The target was the glycine cleavage system H protein.

Target sequence: MNVPAALRYTKDHEWIQLLDDGATALVGITDFAQSELGDIVFVELKPAGTALKEHEIFGTVEAVKTVADLFAPVAGEILEVNAGLDSAETVNQDPYGSGWMVKMKLADPASVANLLDAAAYRELIGG

Starting binder: LRLEEIMTYEELLRALRSEDREERRRVSEEVFAGVEDDDEVVVRRGGRVETMRARDFEVLVRDELDEYWRERQRRRHQ

The two are predicted to dock like this:
Amino acid sequence: MNVPAALRYTKDHEWIQLLDDGATALVGITDFAQSELGDIVFVELKPAGTALKEHEIFGTVEAVKTVADLFAPVAGEILEVNAGLDSAETVNQDPYGSGWMVKMKLADPASVANLLDAAAYRELIGG
Amino acid sequence: LRLEEIMTYEELLRALRSEDREERRRVSEEVFAGVEDDDEVVVRRGGRVETMRARDFEVLVRDELDEYWRERQRRRHQ
Repeated sequence: MNVPAALRYTKDHEWIQLLDDGATALVGITDFAQSELGDIVFVELKPAGTALKEHEIFGTVEAVKTVADLFAPVAGEILEVNAGLDSAETVNQDPYGSGWMVKMKLADPASVANLLDAAAYRELIGG
Repeated sequence: LRLEEIMTYEELLRALRSEDREERRRVSEEVFAGVEDDDEVVVRRGGRVETMRARDFEVLVRDELDEYWRERQRRRHQ
């Protein structure tokens, strides 16, 4: 399982990457999550302009085997939805890169530090 | 997995294409919960009983769903 050291993680298997401006972030699901879901066929995301509270649902991932809700790691506003996810298999193929889901303006960027680091997330998924 | 005892392949596809997301979630979980890639799946498809590995069955279903969702998304963008 790939767990990049530079990202932060949730117990619901979302990752967040604080960008260089210190105010915006990318959000997606982990390599572990995509492997557990199996082949993803459809991703539905709330649109740009949506305000989210921490742990608020911002979309769903539909795989052959299951349907999973996506939870906001921290509070903020969706700035951009990844149009490349019309090819939903991108999430399986490159979950930390081209498989990113939303770009958010964070309400409080410092809150990202409260999320799981890579070591804590590896422990959570057994490994 | 003896899917043939639950529903036909065609019935499964119809349910997975439902407009009702909760129906799609329920059927996916009914069929695939606890199923591992190397498990054997027995399915009735086109009137024939077929046996395959669960991973191969997932790929079969995925290919049908990919076409459906791409077409639905295309219509939404028009």

All structures and changes in binding described here were predicted by computation, and none was checked by measurement.

## Mutant 1: R76P

R76, in the binder's third helix, only grazed target E44. With proline there, the design came out behind in the prediction, and the starting binder remained the incumbent. No reliable bound arrangement emerged. Proline lacks the backbone hydrogen that a helix needs, so a disturbed helix seemed a likelier cause than the loss of so faint a contact.

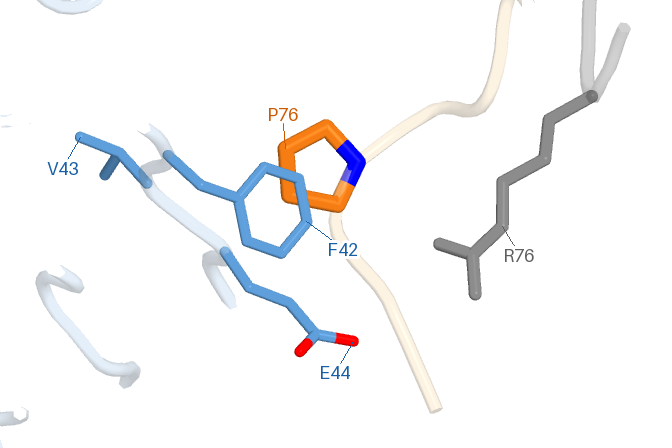
R76P overlaid on the earlier pose, with the old side chain gray, the new one orange and target F42, V43 and E44 blue. These views use one predicted model apiece and draw its polar contacts as dashes; only those that persist from model to model count as bonds in the text.

## Mutant 2: R25A, F32K, E58R

In the binder's second helix, R25 lay against target V67, hydrogen-bonded to its backbone and formed a salt bridge with target D69. Binder F32 and third-helix E58 both rested on target V64 and K65, and E58 also hydrogen-bonded to the backbone of target D39. Computed binding went down sharply, and the mutations were dropped. The binder could not be placed with confidence, perhaps because several supports were removed together.

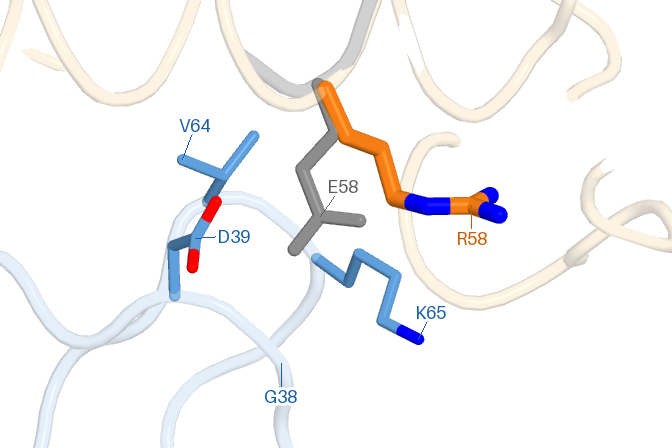
E58R superimposed on the earlier pose, beside target D39, V64 and K65.

## Mutant 3: V59Y

Binder V59, in the third helix, made only marginal contact with target D39. Tyrosine was predicted to be harmless but no better, and was not kept. It too merely brushed D39. Elsewhere, new contacts with target F42 and E62 may have offset losses at target D39 and V41.

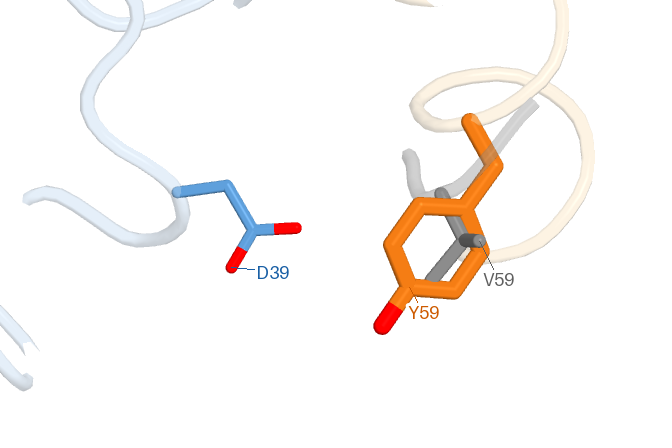
V59Y next to target D39.

## Mutant 4: E4D, S28K, V43F

Binder S28, in the second helix, hydrogen-bonded to the backbone of target V64. Binder E4, in a loop, and V43, in the first strand, had no lasting contact with the target. The modelled interface improved, and this mutant became the incumbent.

K28 formed a salt bridge with target E62, hydrogen-bonded to the backbone of target A63 and lay along target V64 through V67. Lysine suits such a site because its hydrocarbon stem can cover a surface while its charged tip reaches an acid. Since D4 and F43 stayed out of the interface, S28K was the likeliest contributor, though it was never tested alone.

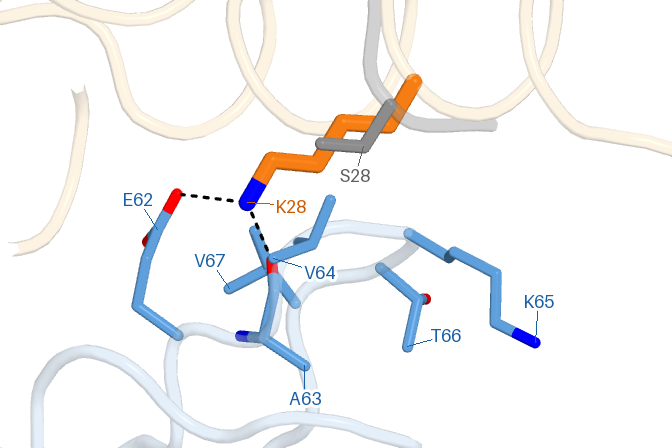
S28K with the target stretch from E62 to V67.

## Mutant 5: R21Q, R25D, L65M

In the incumbent, second-helix R21 touched target T60 and V67 and paired with target D69. Binder R25 leaned on target V67, and third-helix L65 on target V41. This mutant came out far behind in the prediction and was discarded. It gave no trustworthy complex. Removing two positive charges and adding an acid near target D69 plausibly turned attraction into repulsion, although L65M could also have contributed.

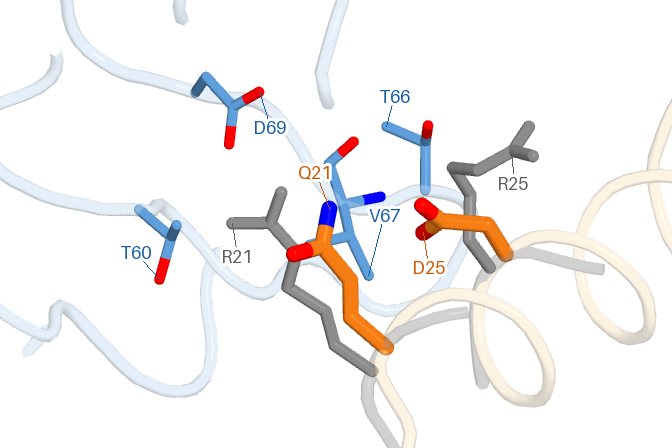
R21Q and R25D overlaid on the earlier pose, near target T60, V67 and D69.

## Mutant 6: R70Y

R70 sat in the binder's third helix without a consistent partner on the target. Computed binding stayed about level, so the incumbent stood. The tyrosine found no partner either, and despite some shifts around binder F32 and E58, the position appeared to matter little.

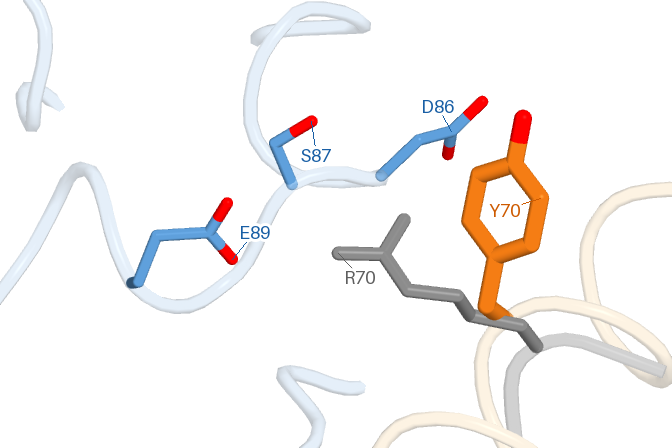
R70Y with target D86, S87 and E89.

## Mutant 7: E58K

Binder E58 rested on target V64 and K65, with its negative charge close to that of target D39. Reversing the charge was predicted to be helpful, and K58 was carried forward. The lysine still touched V64, but now sat near the positive K65. Relief from repulsion by D39 apparently outweighed that new mismatch.

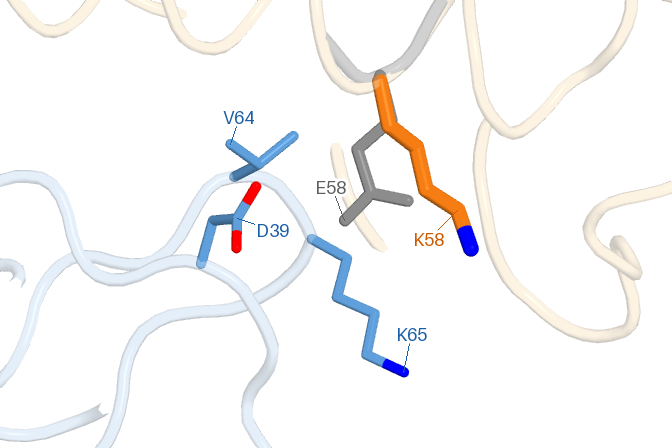
E58K among target D39, V64 and K65.

## Mutant 8: D66L, W69A

In the binder's third helix, D66 skimmed target V41, while W69 covered target V41, F42 and E62. The modelled interface deteriorated, and neither mutation was retained. L66 settled against V41, but A69 reached only F42. Losing tryptophan's broad ring probably cost more than was recovered by the leucine or by new contacts from binder R72 to target F42 and E44.

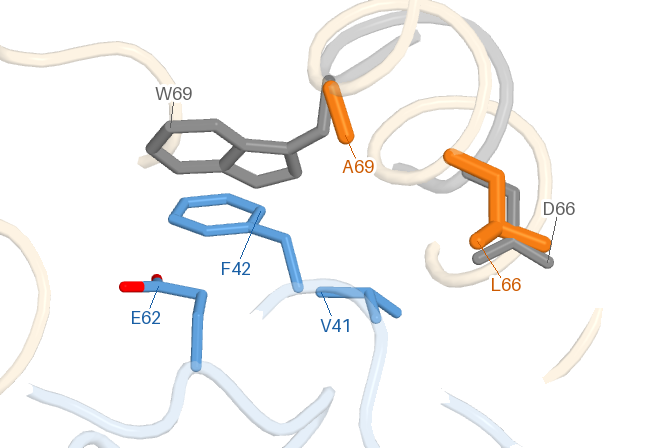
W69A and D66L facing target V41, F42 and E62.

## Mutant 9: D66S

This time binder D66, at the fringe of target V41, was changed alone. Computed binding went up, giving a new incumbent. Serine made just as little contact, but binder R62, one helical turn away, now pressed against V41. Removing the aspartate may have freed that arginine to shift, or eased repulsion from an acidic target.

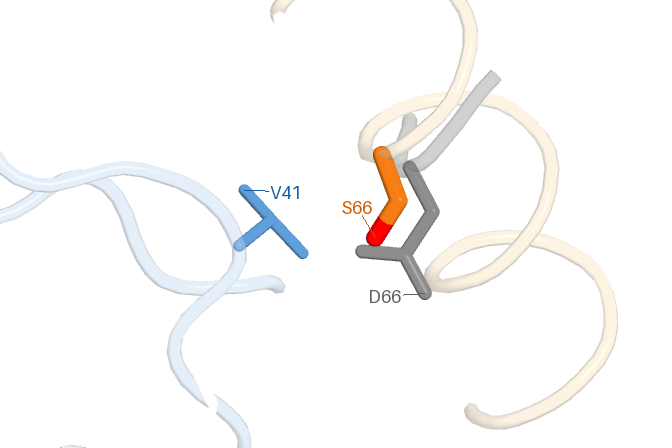
D66S beside target V41.

## Mutant 10: E29T, F32H

Both mutations fell in the binder's second helix, where E29 scarcely reached target K65 and F32 lay on target V64 and K65. The pair was predicted to be very harmful and was rejected. No dependable binding geometry was found. A more polar ring may have suited V64 poorly, but its effect could not be separated from that of E29T.

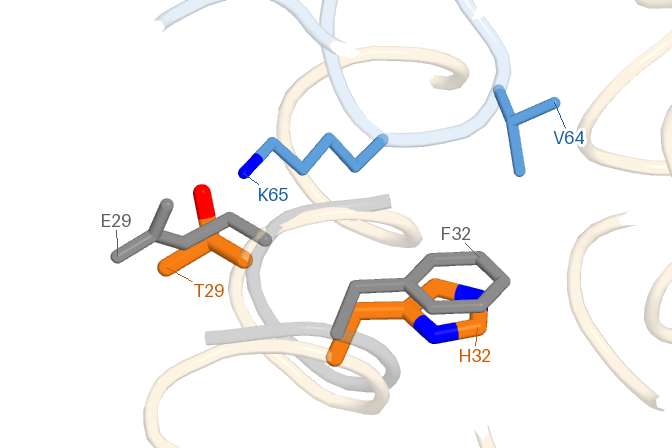
F32H and E29T placed on the earlier pose, with target V64 and K65.

## Mutant 11: K28Y

Binder K28 paired with target E62, hydrogen-bonded to the backbones of target A63 and T66, and ran along the loop around target V64. Computed binding went down steeply with tyrosine, so the lysine stayed. The mutant's placement was uncertain, but this single change isolated the importance of position 28. A rigid, neutral ring presumably could not reproduce lysine's flexible reach and charge.

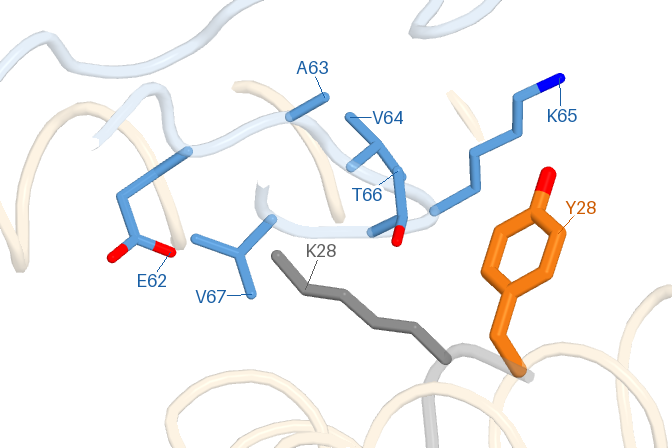
K28Y superimposed on the earlier pose, along target E62 to V67.

## Mutant 12: R21N, F32L, R62N

Binder R21 formed a salt bridge with target D69, and binder F32 touched target V64 and K65. Binder R62 paired with target D39 while lying against target V41 and V64. The mutant finished far behind the incumbent in the prediction and was set aside. Its contacts could not be assigned reliably, though the loss of both arginines' salt bridges was a reasonable suspect.

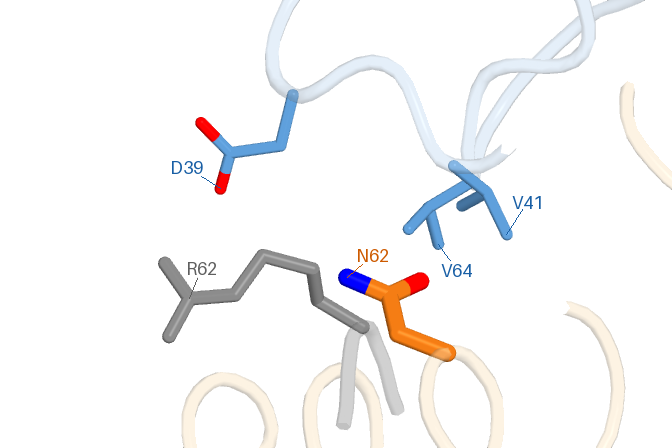
R62N with target D39, V41 and V64.

## Mutant 13: K28V, W69K

Binder K28 held the target segment from E62 to V67, and binder W69 rested on target F42 and E62. Together the mutations were predicted to be severely harmful, leaving the incumbent in place. No convincing complex resulted. Valine is short and uncharged, and lysine has no aromatic face, so both sets of contacts may have suffered.

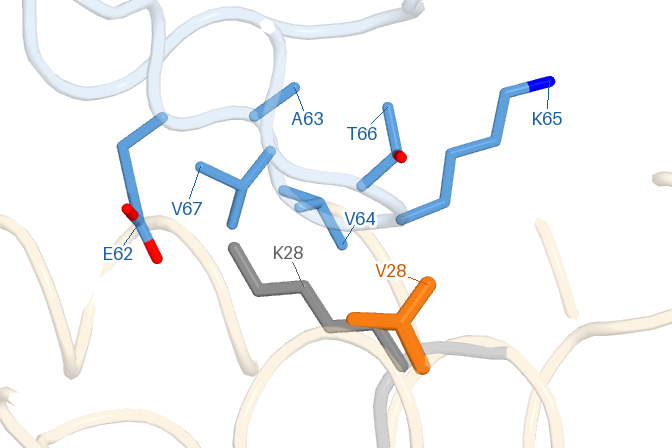
K28V overlaid on the earlier pose, beside target E62 to V67.

## Mutant 14: R21K, R62Y

Binder R21 and R62 formed salt bridges with target D69 and D39, respectively. Replacing them sent computed binding far down, and both arginines were kept. The bound position was unresolved. Lysine preserved the charge at 21 whereas tyrosine removed it at 62, which cast more suspicion on R62Y without clearing R21K.

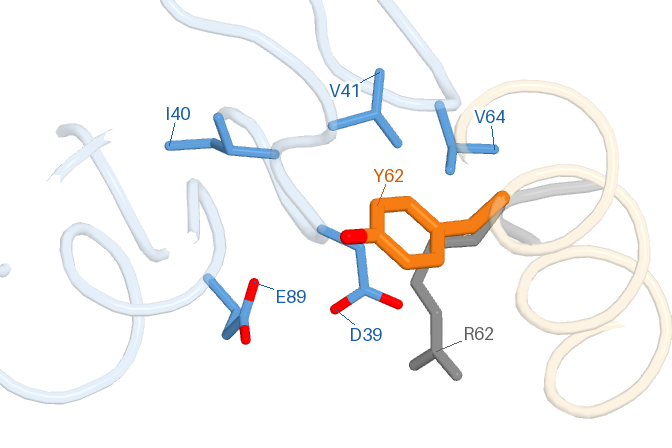
R62Y placed on the earlier pose, near target D39, V41 and V64.

## Mutant 15: R62M, S66K

Binder R62 spanned target D39, V41 and V64, while binder S66 hardly touched V41. The modelled interface deteriorated greatly, and the mutant was dropped. Methionine kept contact with both valines but lost D39, suggesting that a nonpolar side chain was not enough here. K66 gained contact with V41 and a salt bridge to target E89, yet binder V61 and L65 lost their hold on the target valines, so the lysine may have shared the blame.

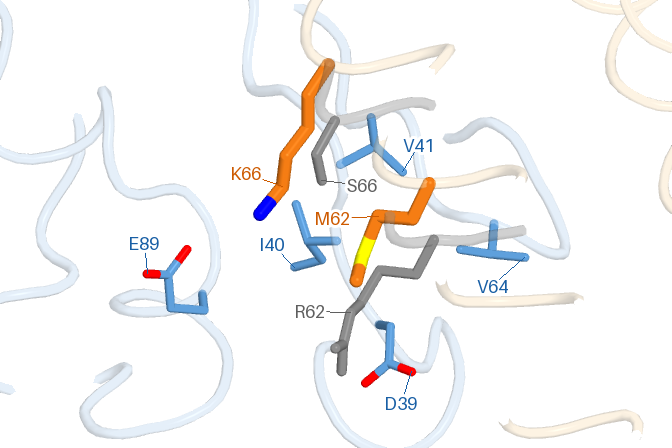
R62M and S66K with target D39, V41, V64 and E89.

## Mutant 16: K58M

In the incumbent, K58 only brushed target V64. Methionine came out roughly even in the prediction and was not adopted. It lay against target V64 and K65. That a neutral residue served as well suggested that E58K had helped by removing an acid more than by adding a base.

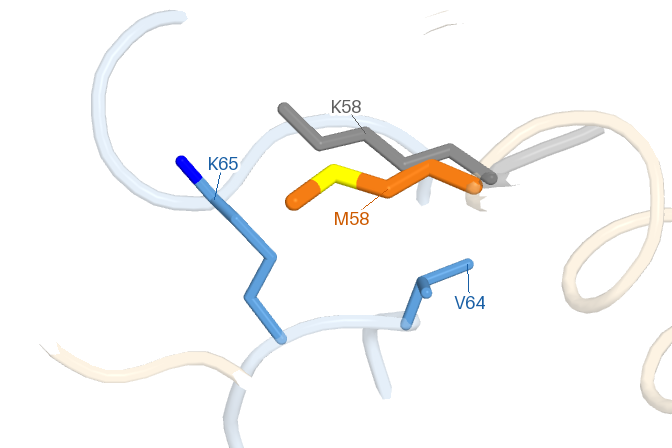
K58M next to target V64 and K65.

## Mutant 17: R17K, F32I

R17, in the binder's first helix, had no stable target contact, while binder F32 lay on target V64 and K65. The mutant came out ahead in the prediction and became the incumbent. K17 stayed out of the interface and I32 only grazed V64, but binder E29 now touched and hydrogen-bonded to target T66. Binder K28 gained packing against target A63 while losing its bond to the T66 backbone. The smaller residue at 32 may have let the helix resettle, although neither mutation was tested alone.

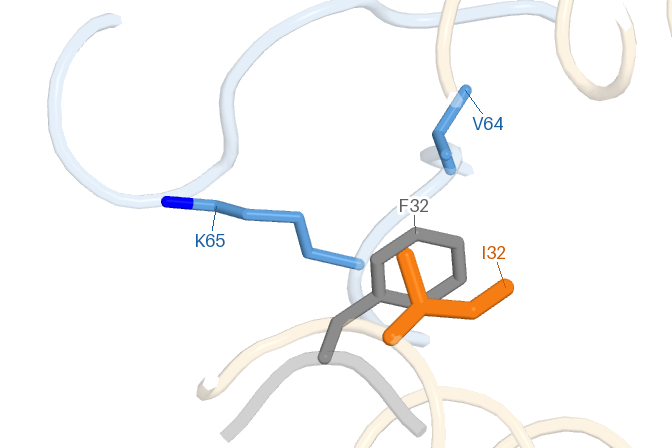
F32I beside target V64 and K65.

## What the target wants

Mutant 17 was the best design overall, far ahead of the start in the prediction and with a confidently modelled interface. It carried E4D, R17K, S28K, F32I, V43F, E58K and D66S.

Final binder: LRLDEIMTYEELLRALKSEDREERRRVKEEVIAGVEDDDEVVFRRGGRVETMRARDFKVLVRDELSEYWRERQRRRHQ

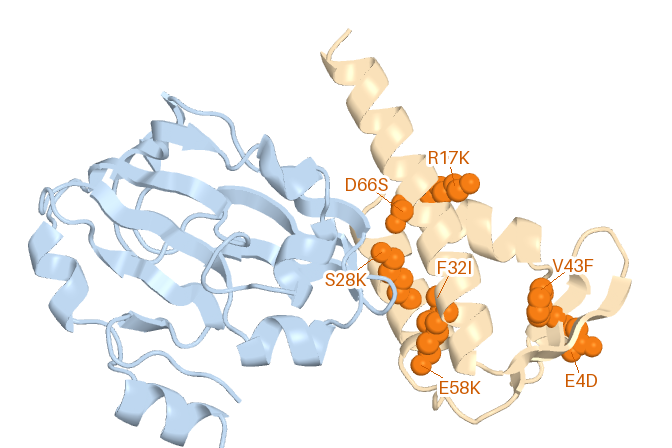
The final complex, with the target pale blue, the binder pale orange and side chains that differ from the start as orange spheres.

The predictions favored long, positive side chains that met the target's acids while covering its valines. On the binder's second helix, K28 had the clearest support, joining target E62 to the adjacent loop. Around it, binder R21 paired with target D69, R24 with target E62, and R25 and E29 touched target V67 and T66, respectively. On the third helix, R62 linked target D39 to V41 and V64, nonpolar L65 covered target V41, aromatic W69 and nearby Q73 met target F42, and R76 reached target E44.

At the binder's margins, the predictions preferred lysine or methionine at 58 and serine at 66 to the original acids, accepted isoleucine at 32, and were indifferent to tyrosine at 59 or 70. They disfavored proline at 76 and replacement of K28. Every mutant lacking R21, R25, R62 or W69 also fell behind, so these appeared worth preserving, although each was changed only alongside other residues.